Engineer: The target is a CARD domain-containing protein from Percomorphaceae, possibly just one domain of it: ELKSKGKENKQKDKNIHFVECHRAALINRVSETGAILDKLREKDLISDENYDNVRGFKTTRNQMREILKIVTTKKGKDALYEILKGMKSLRPLMSELQGSQ

The starting design is a 90-residue minibinder: NNLSKKEKKELYKEITEEFFEKEFPSEEIKNKNIRIMLKNSPATAKFVISFMDYAKEKLKNVDFDEEDESELLSVLWDKFDYYEDKLEAQ

How does it sit?

Analyst: On the binder's third helix, Ser41 hydrogen-bonds to the target's His22 and Cys21 backbone, while Ala45 and Val48 rest against its Ile16. On the fourth, Ser70 meets the target's Thr72, and Trp77 lies against its Arg23 and hydrogen-bonds to its Glu20. Further along, binder acids form salt bridges to the target: Asp78 to Lys69, Asp81 to Arg23 and Arg65, Glu84 to Arg61 and Arg65, and Asp85 to Arg65. All structures and binding effects here are predictions from scoring modelled interfaces, not measurements.

Engineer: What happens when the binder takes Val48Met and Asp81Tyr?

Analyst: It ranks far lower, with no reliable placement on the target. Tyrosine cannot replace Asp81's salt bridges to the target's arginines, a plausible cause, though methionine also alters the side chain facing its Ile16.

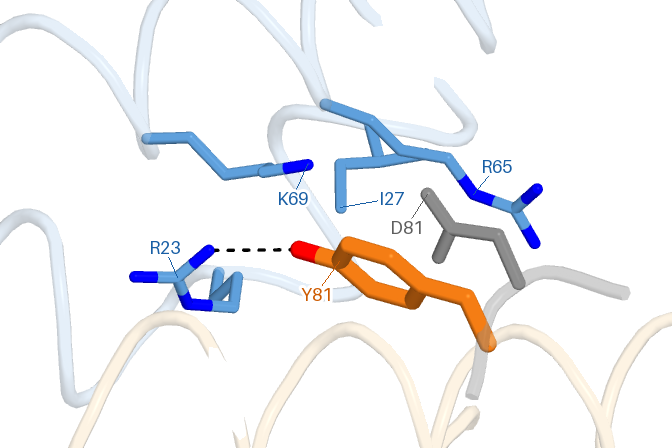
Asp81Tyr near the target's Arg23, Arg65 and Lys69, with the old side chain gray, the new one orange and target residues blue. In every panel, a dashed line is a polar contact in that particular model; the text goes by what most predictions agree on, which may be fewer bonds.

Engineer: And Val48Tyr with Lys60Glu?

Analyst: The pair is predicted to be helpful and becomes the working design, our basis for comparison. Tyr48 keeps the contact with the target's Ile16, offering a broader surface, while loop position 60 makes no lasting contact before or after. The ring may explain the gain, but neither mutation is isolated.

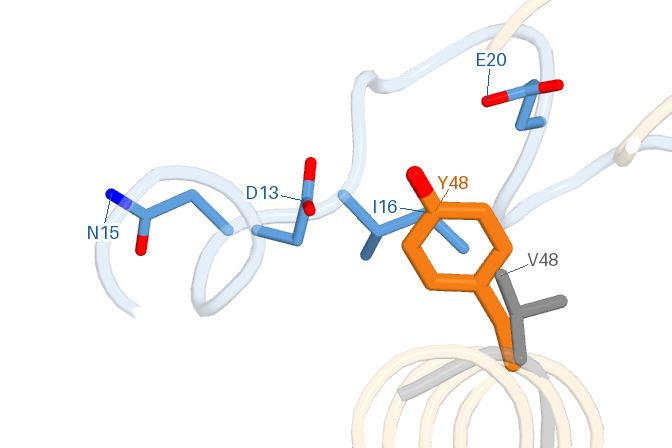
Val48Tyr by the target's Ile16 and Glu20, with the old binder laid onto the new pose.

Engineer: How about Lys56His, Asp63Leu, Leu73Lys and Asp81Gly?

Analyst: This step ranks far lower and has no dependable pose. Lys56 and Leu73 only grazed the target, and Asp63 had no steady contact, so losing Asp81's salt bridges is the leading suspect.

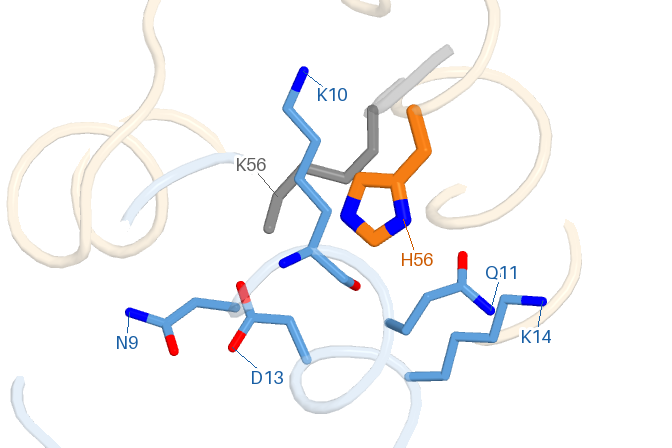
Lys56His near the target's Lys10, Asp13 and Lys14.

Engineer: Next are Ser41Gln, Lys56Thr, Phe64Ser and Asp81Trp.

Analyst: They are predicted to be very harmful, leaving the pose uncertain. Tryptophan removes Asp81's charge, and glutamine may be too long to reproduce Ser41's hydrogen bonds. The other two positions had little or no target contact.

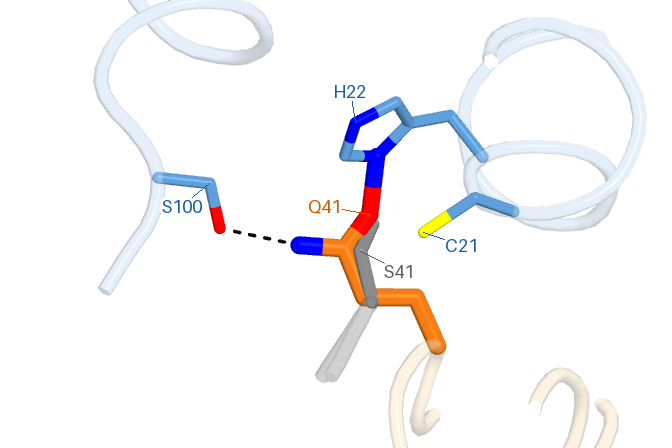
Ser41Gln near the target's Cys21 and His22.

Engineer: What do Lys56Trp and Glu84Tyr do?

Analyst: The design ranks far lower, and the binder shifts. Trp56 gains contact with the target's Lys12, but Tyr84 merely brushes the arginines that Glu84 paired with. The new contact apparently cannot make up for that.

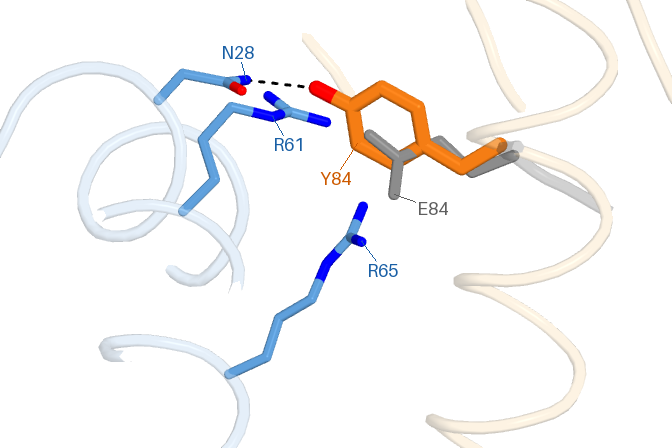
Glu84Tyr near the target's Asn28, Arg61 and Arg65.

Engineer: Ser41Ile with Asp53Glu?

Analyst: Predicted to be very harmful, with no trustworthy pose. Asp53 had no steady target contact, so suspicion falls on isoleucine, which is bulkier than serine and lacks its hydrogen-bonding hydroxyl.

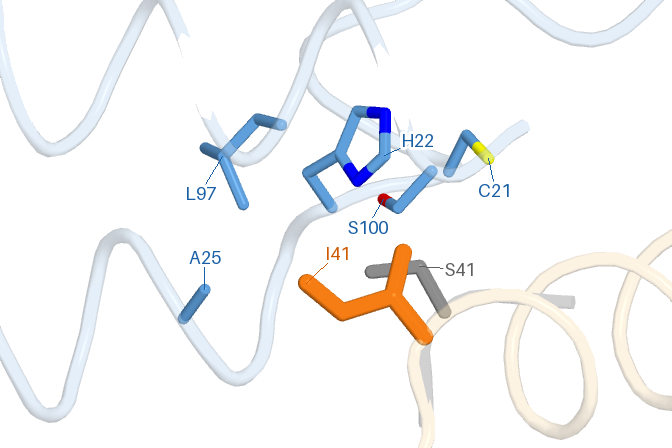
Ser41Ile near the target's Cys21, His22 and Ala25.

Engineer: What about Ile49Asn alone?

Analyst: It is predicted to be harmless but no help, so it is not kept. Asparagine leans on the target's Lys14, which isoleucine only skimmed, yet that contact seems to add little.

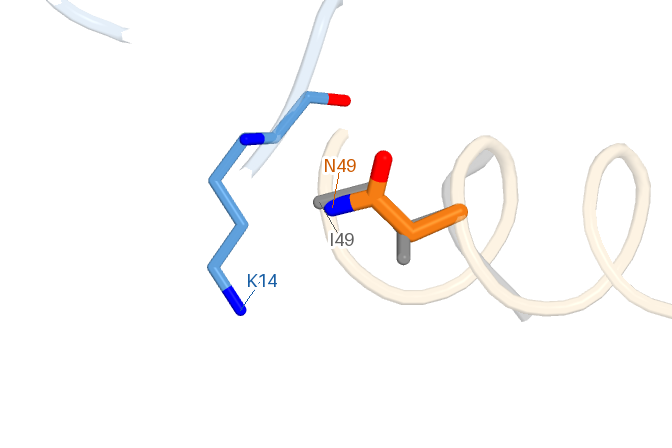
Ile49Asn beside the target's Lys14.

Engineer: And Tyr48Asp with Trp77Gly?

Analyst: The variant ranks far lower and cannot be placed reliably. It loses the rings covering the target's Ile16 and Arg23. Aspartate is a poor partner for isoleucine, and glycine can weaken a helix, so either could be responsible.

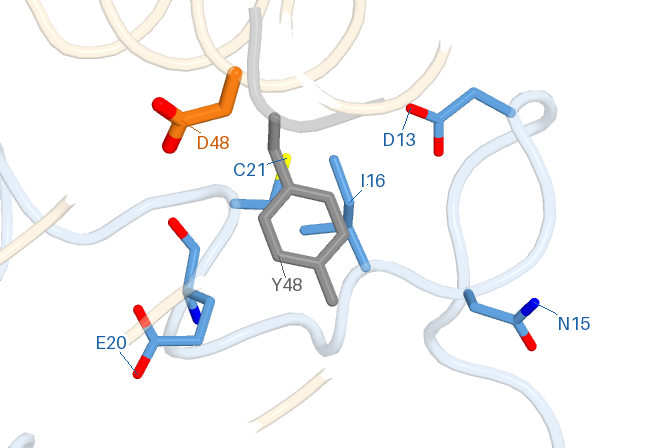
Tyr48Asp near the target's Ile16 and Glu20.

Engineer: How do Met52Lys, Lys56Tyr, Ser70Gly and Leu76Met fare?

Analyst: Together they rank higher, and all four enter the working design. The contacts don't explain why. Position 52 still grazes the target's Asp13, Tyr56 loses that light touch, Gly70 gives up a hydrogen bond to its Thr72, and position 76 remains without steady contact.

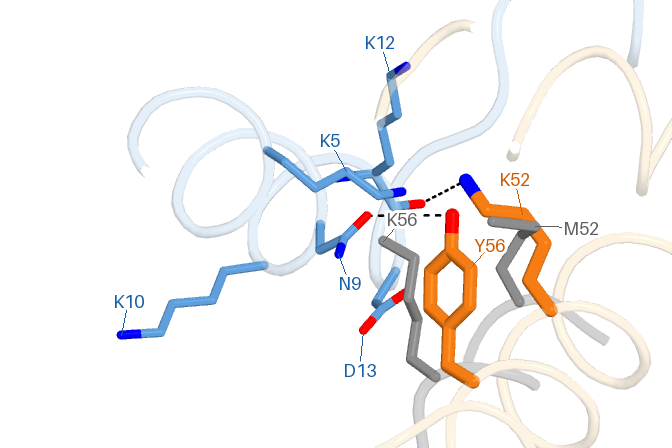
Lys56Tyr and Met52Lys near the target's Lys12 and Asp13.

Engineer: Then Asp53Ser, Phe64Asp, Glu66Asp and Asp81Ser?

Analyst: These are predicted to be very harmful, and no clear pose emerges. Asp81's salt bridges are again forfeited. In the working design, Glu66 lies against the target's Thr73 and hydrogen-bonds to its Lys74 backbone, which a shorter aspartate may not reach. Positions 53 and 64 had no stable contact.

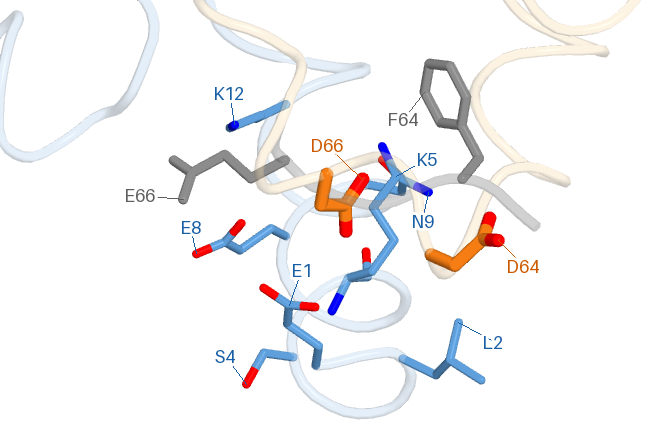
Glu66Asp and Phe64Asp near the target's Lys5, Glu8 and Lys12, with the variant laid onto the earlier design's pose.

Engineer: What does Ile49Asn do in this background?

Analyst: It ranks about level and is set aside. Isoleucine has no steady contact here, and asparagine only brushes the target's Lys12.

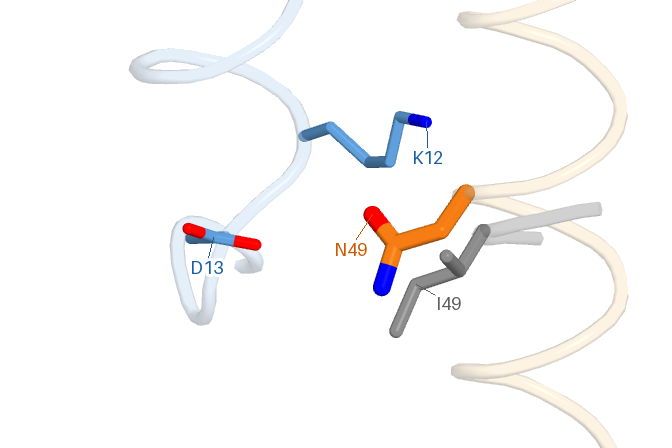
Ile49Asn near the target's Lys12 and Asp13.

Engineer: Glu66Ala with Ser74Asp?

Analyst: That ranks far lower, and the pose moves. Asp74 sits more closely against the target's Lys69 than serine did, but Ala66 loses the hold on its Thr73 and Lys74. That loss may be the cause, though the mutations are not separated.

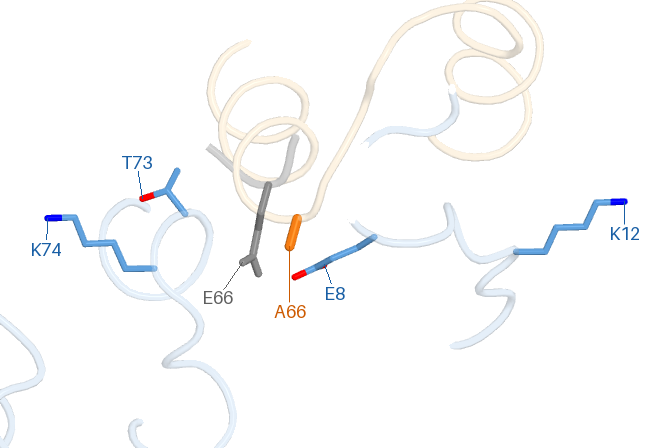
Glu66Ala near the target's Thr73 and Lys74.

Engineer: What of Ala45Val, Glu66Gln, Asp78Leu and Asp81Glu?

Analyst: The set is predicted to be very harmful, with the placement unresolved. Leucine cannot keep Asp78's salt bridge to the target's Lys69, valine may crowd its Ile16, and position 66 loses its charge. Glu81 stays acidic but is longer, and we cannot tell whether it would be tolerated alone.

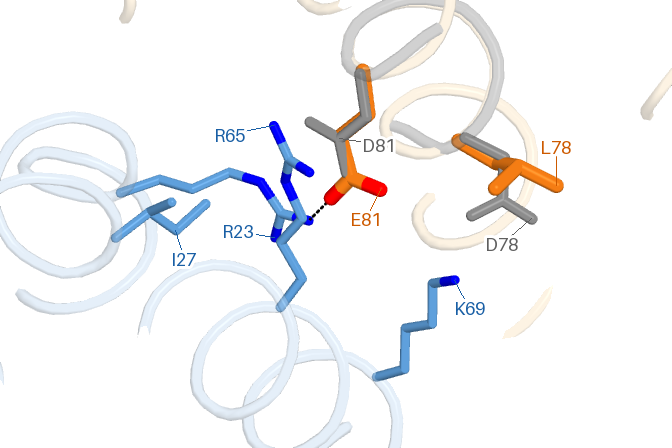
Asp81Glu and Asp78Leu near the target's Arg23, Arg65 and Lys69.

Engineer: And Asn33Ala?

Analyst: It is predicted to be harmless, without a gain, and is dropped. The pose shifts, but this second-helix position has no steady target contact either way.

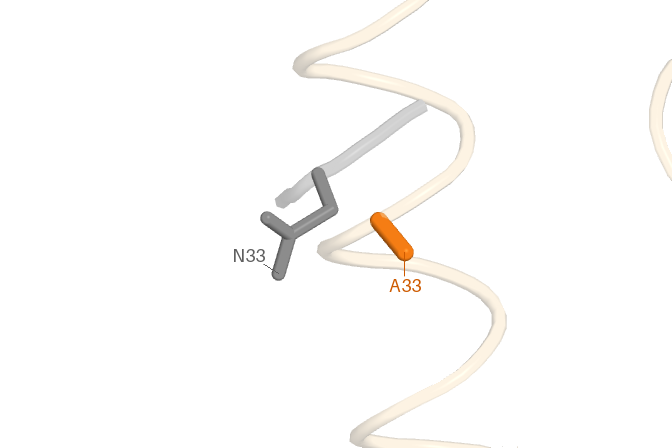
Asn33Ala, with no target residue close enough to draw.

Engineer: How does Ser74Asn do?

Analyst: It ranks higher and joins the working design. Serine hardly reached the target's Lys69, whereas asparagine nestles against it and hydrogen-bonds to its backbone. This mutation comes alone, so it earns the credit. Its amide can probably donate a bond that the earlier aspartate could not.

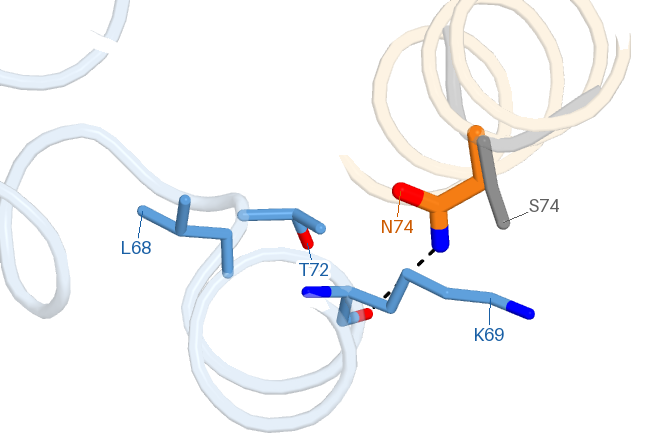
Ser74Asn beside the target's Leu68, Lys69 and Thr72.

Engineer: Now Leu38Tyr, Ser41Tyr, Ile49Ala and Asp85Asn?

Analyst: They rank far lower, despite new hydrogen bonds from Tyr38 to the target's Asn28 and from Tyr41 to its Ser100 and Gln101 backbone. The binder shifts, Ser41's original hydrogen bonds and Asp85's salt bridge disappear, and Ala45 leaves the target's Ile16. Position 49 stays marginal. The bulky rings may push the binder out of its seat.

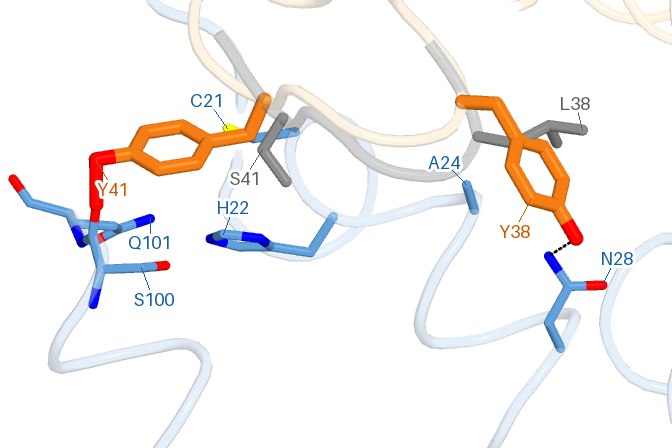
Ser41Tyr and Leu38Tyr near the target's Cys21, His22, Asn28, Ser100 and Gln101.

Engineer: What about Tyr48Val, Ile49Arg, Asn61Asp and Glu84Gln?

Analyst: The combination ranks about the same and is not adopted. Val48 still meets the target's Ile16, Gln84 trades salt bridges for a hydrogen bond to its Arg65, and positions 49 and 61 make little or no contact. The pose shifts and Trp77 loses its hydrogen bond, so the contacts don't explain why the ranking holds.

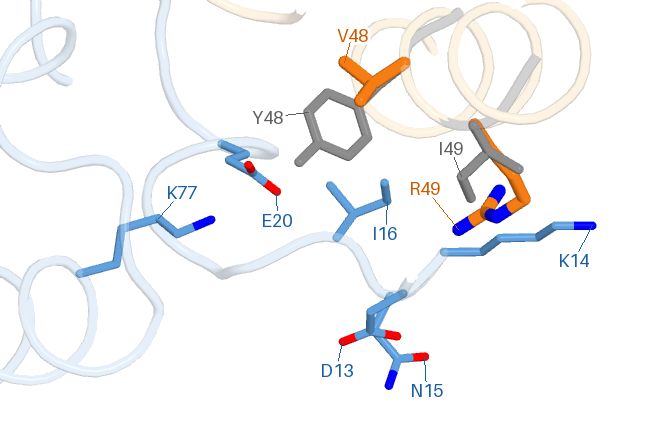
Tyr48Val and Ile49Arg near the target's Lys14, Ile16 and Glu20.

Engineer: Ile49Asn with Lys52Met?

Analyst: Predicted to be harmless, but the working design stays. Asn49 only skims the target's Lys14, and Met52 drops lysine's faint contacts with its Lys12 and Asn15.

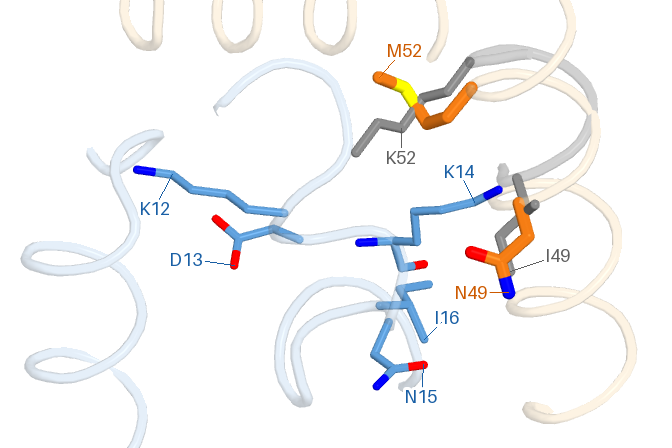
Ile49Asn and Lys52Met near the target's Lys12, Lys14 and Asn15.

Engineer: And Asp85Gln?

Analyst: It ranks about level and is not carried forward. The salt bridge to the target's Arg65 fades to a light touch, and Asp81 sits less snugly there. Neighbouring acids may be enough to satisfy that arginine.

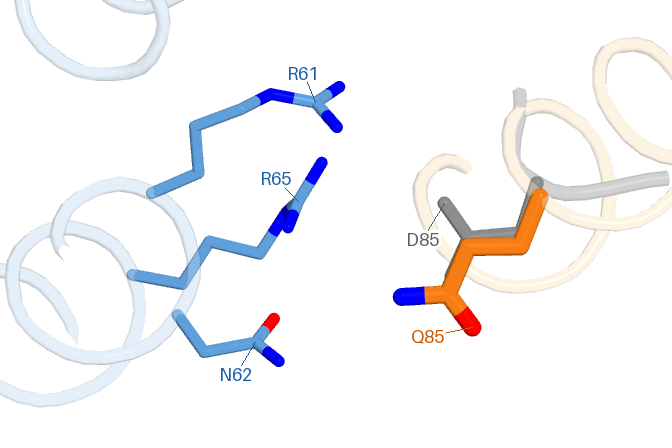
Asp85Gln near the target's Arg61, Asn62 and Arg65.

Engineer: Which design is best overall?

Analyst: The one with Val48Tyr, Met52Lys, Lys56Tyr, Lys60Glu, Ser70Gly, Ser74Asn and Leu76Met. It ranks far higher than the start, with a confidently predicted interface, although its Asp53 lies near the target's like-charged Asp13. Its sequence is: NNLSKKEKKELYKEITEEFFEKEFPSEEIKNKNIRIMLKNSPATAKFYISFKDYAYEKLENVDFDEEDEGELLNVMWDKFDYYEDKLEAQ

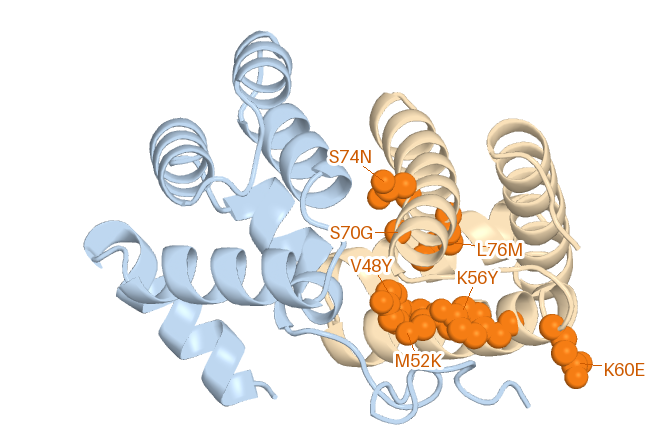
The final complex, with the target pale blue, the binder pale orange and side chains that differ from the start as orange spheres.

Engineer: So what does this target want from a binder?

Analyst: The predictions favor acids on the fourth helix facing the target's Arg23, Arg61, Arg65 and Lys69. The binder's Asp81 looks central, since every variant replacing it ranks far lower, though always alongside other mutations. Asp78 and Glu66 also seem worth keeping. Glutamine is tolerated at 85 and, in one combination, at 84. The clearest single gain is Asn74, bonding to the target's Lys69 backbone.

They also favor a small hydrogen-bonding serine at 41 against the target's Cys21 and His22, Ala45 and either tyrosine or valine at 48 against its Ile16, and Trp77 over its Arg23. Binder positions 33 and 49 appear forgiving. The changes to avoid are bulk at 41, stripping the rings from 48 and 77 together, and gaining peripheral contacts at the expense of the central salt bridges and hydrogen bonds.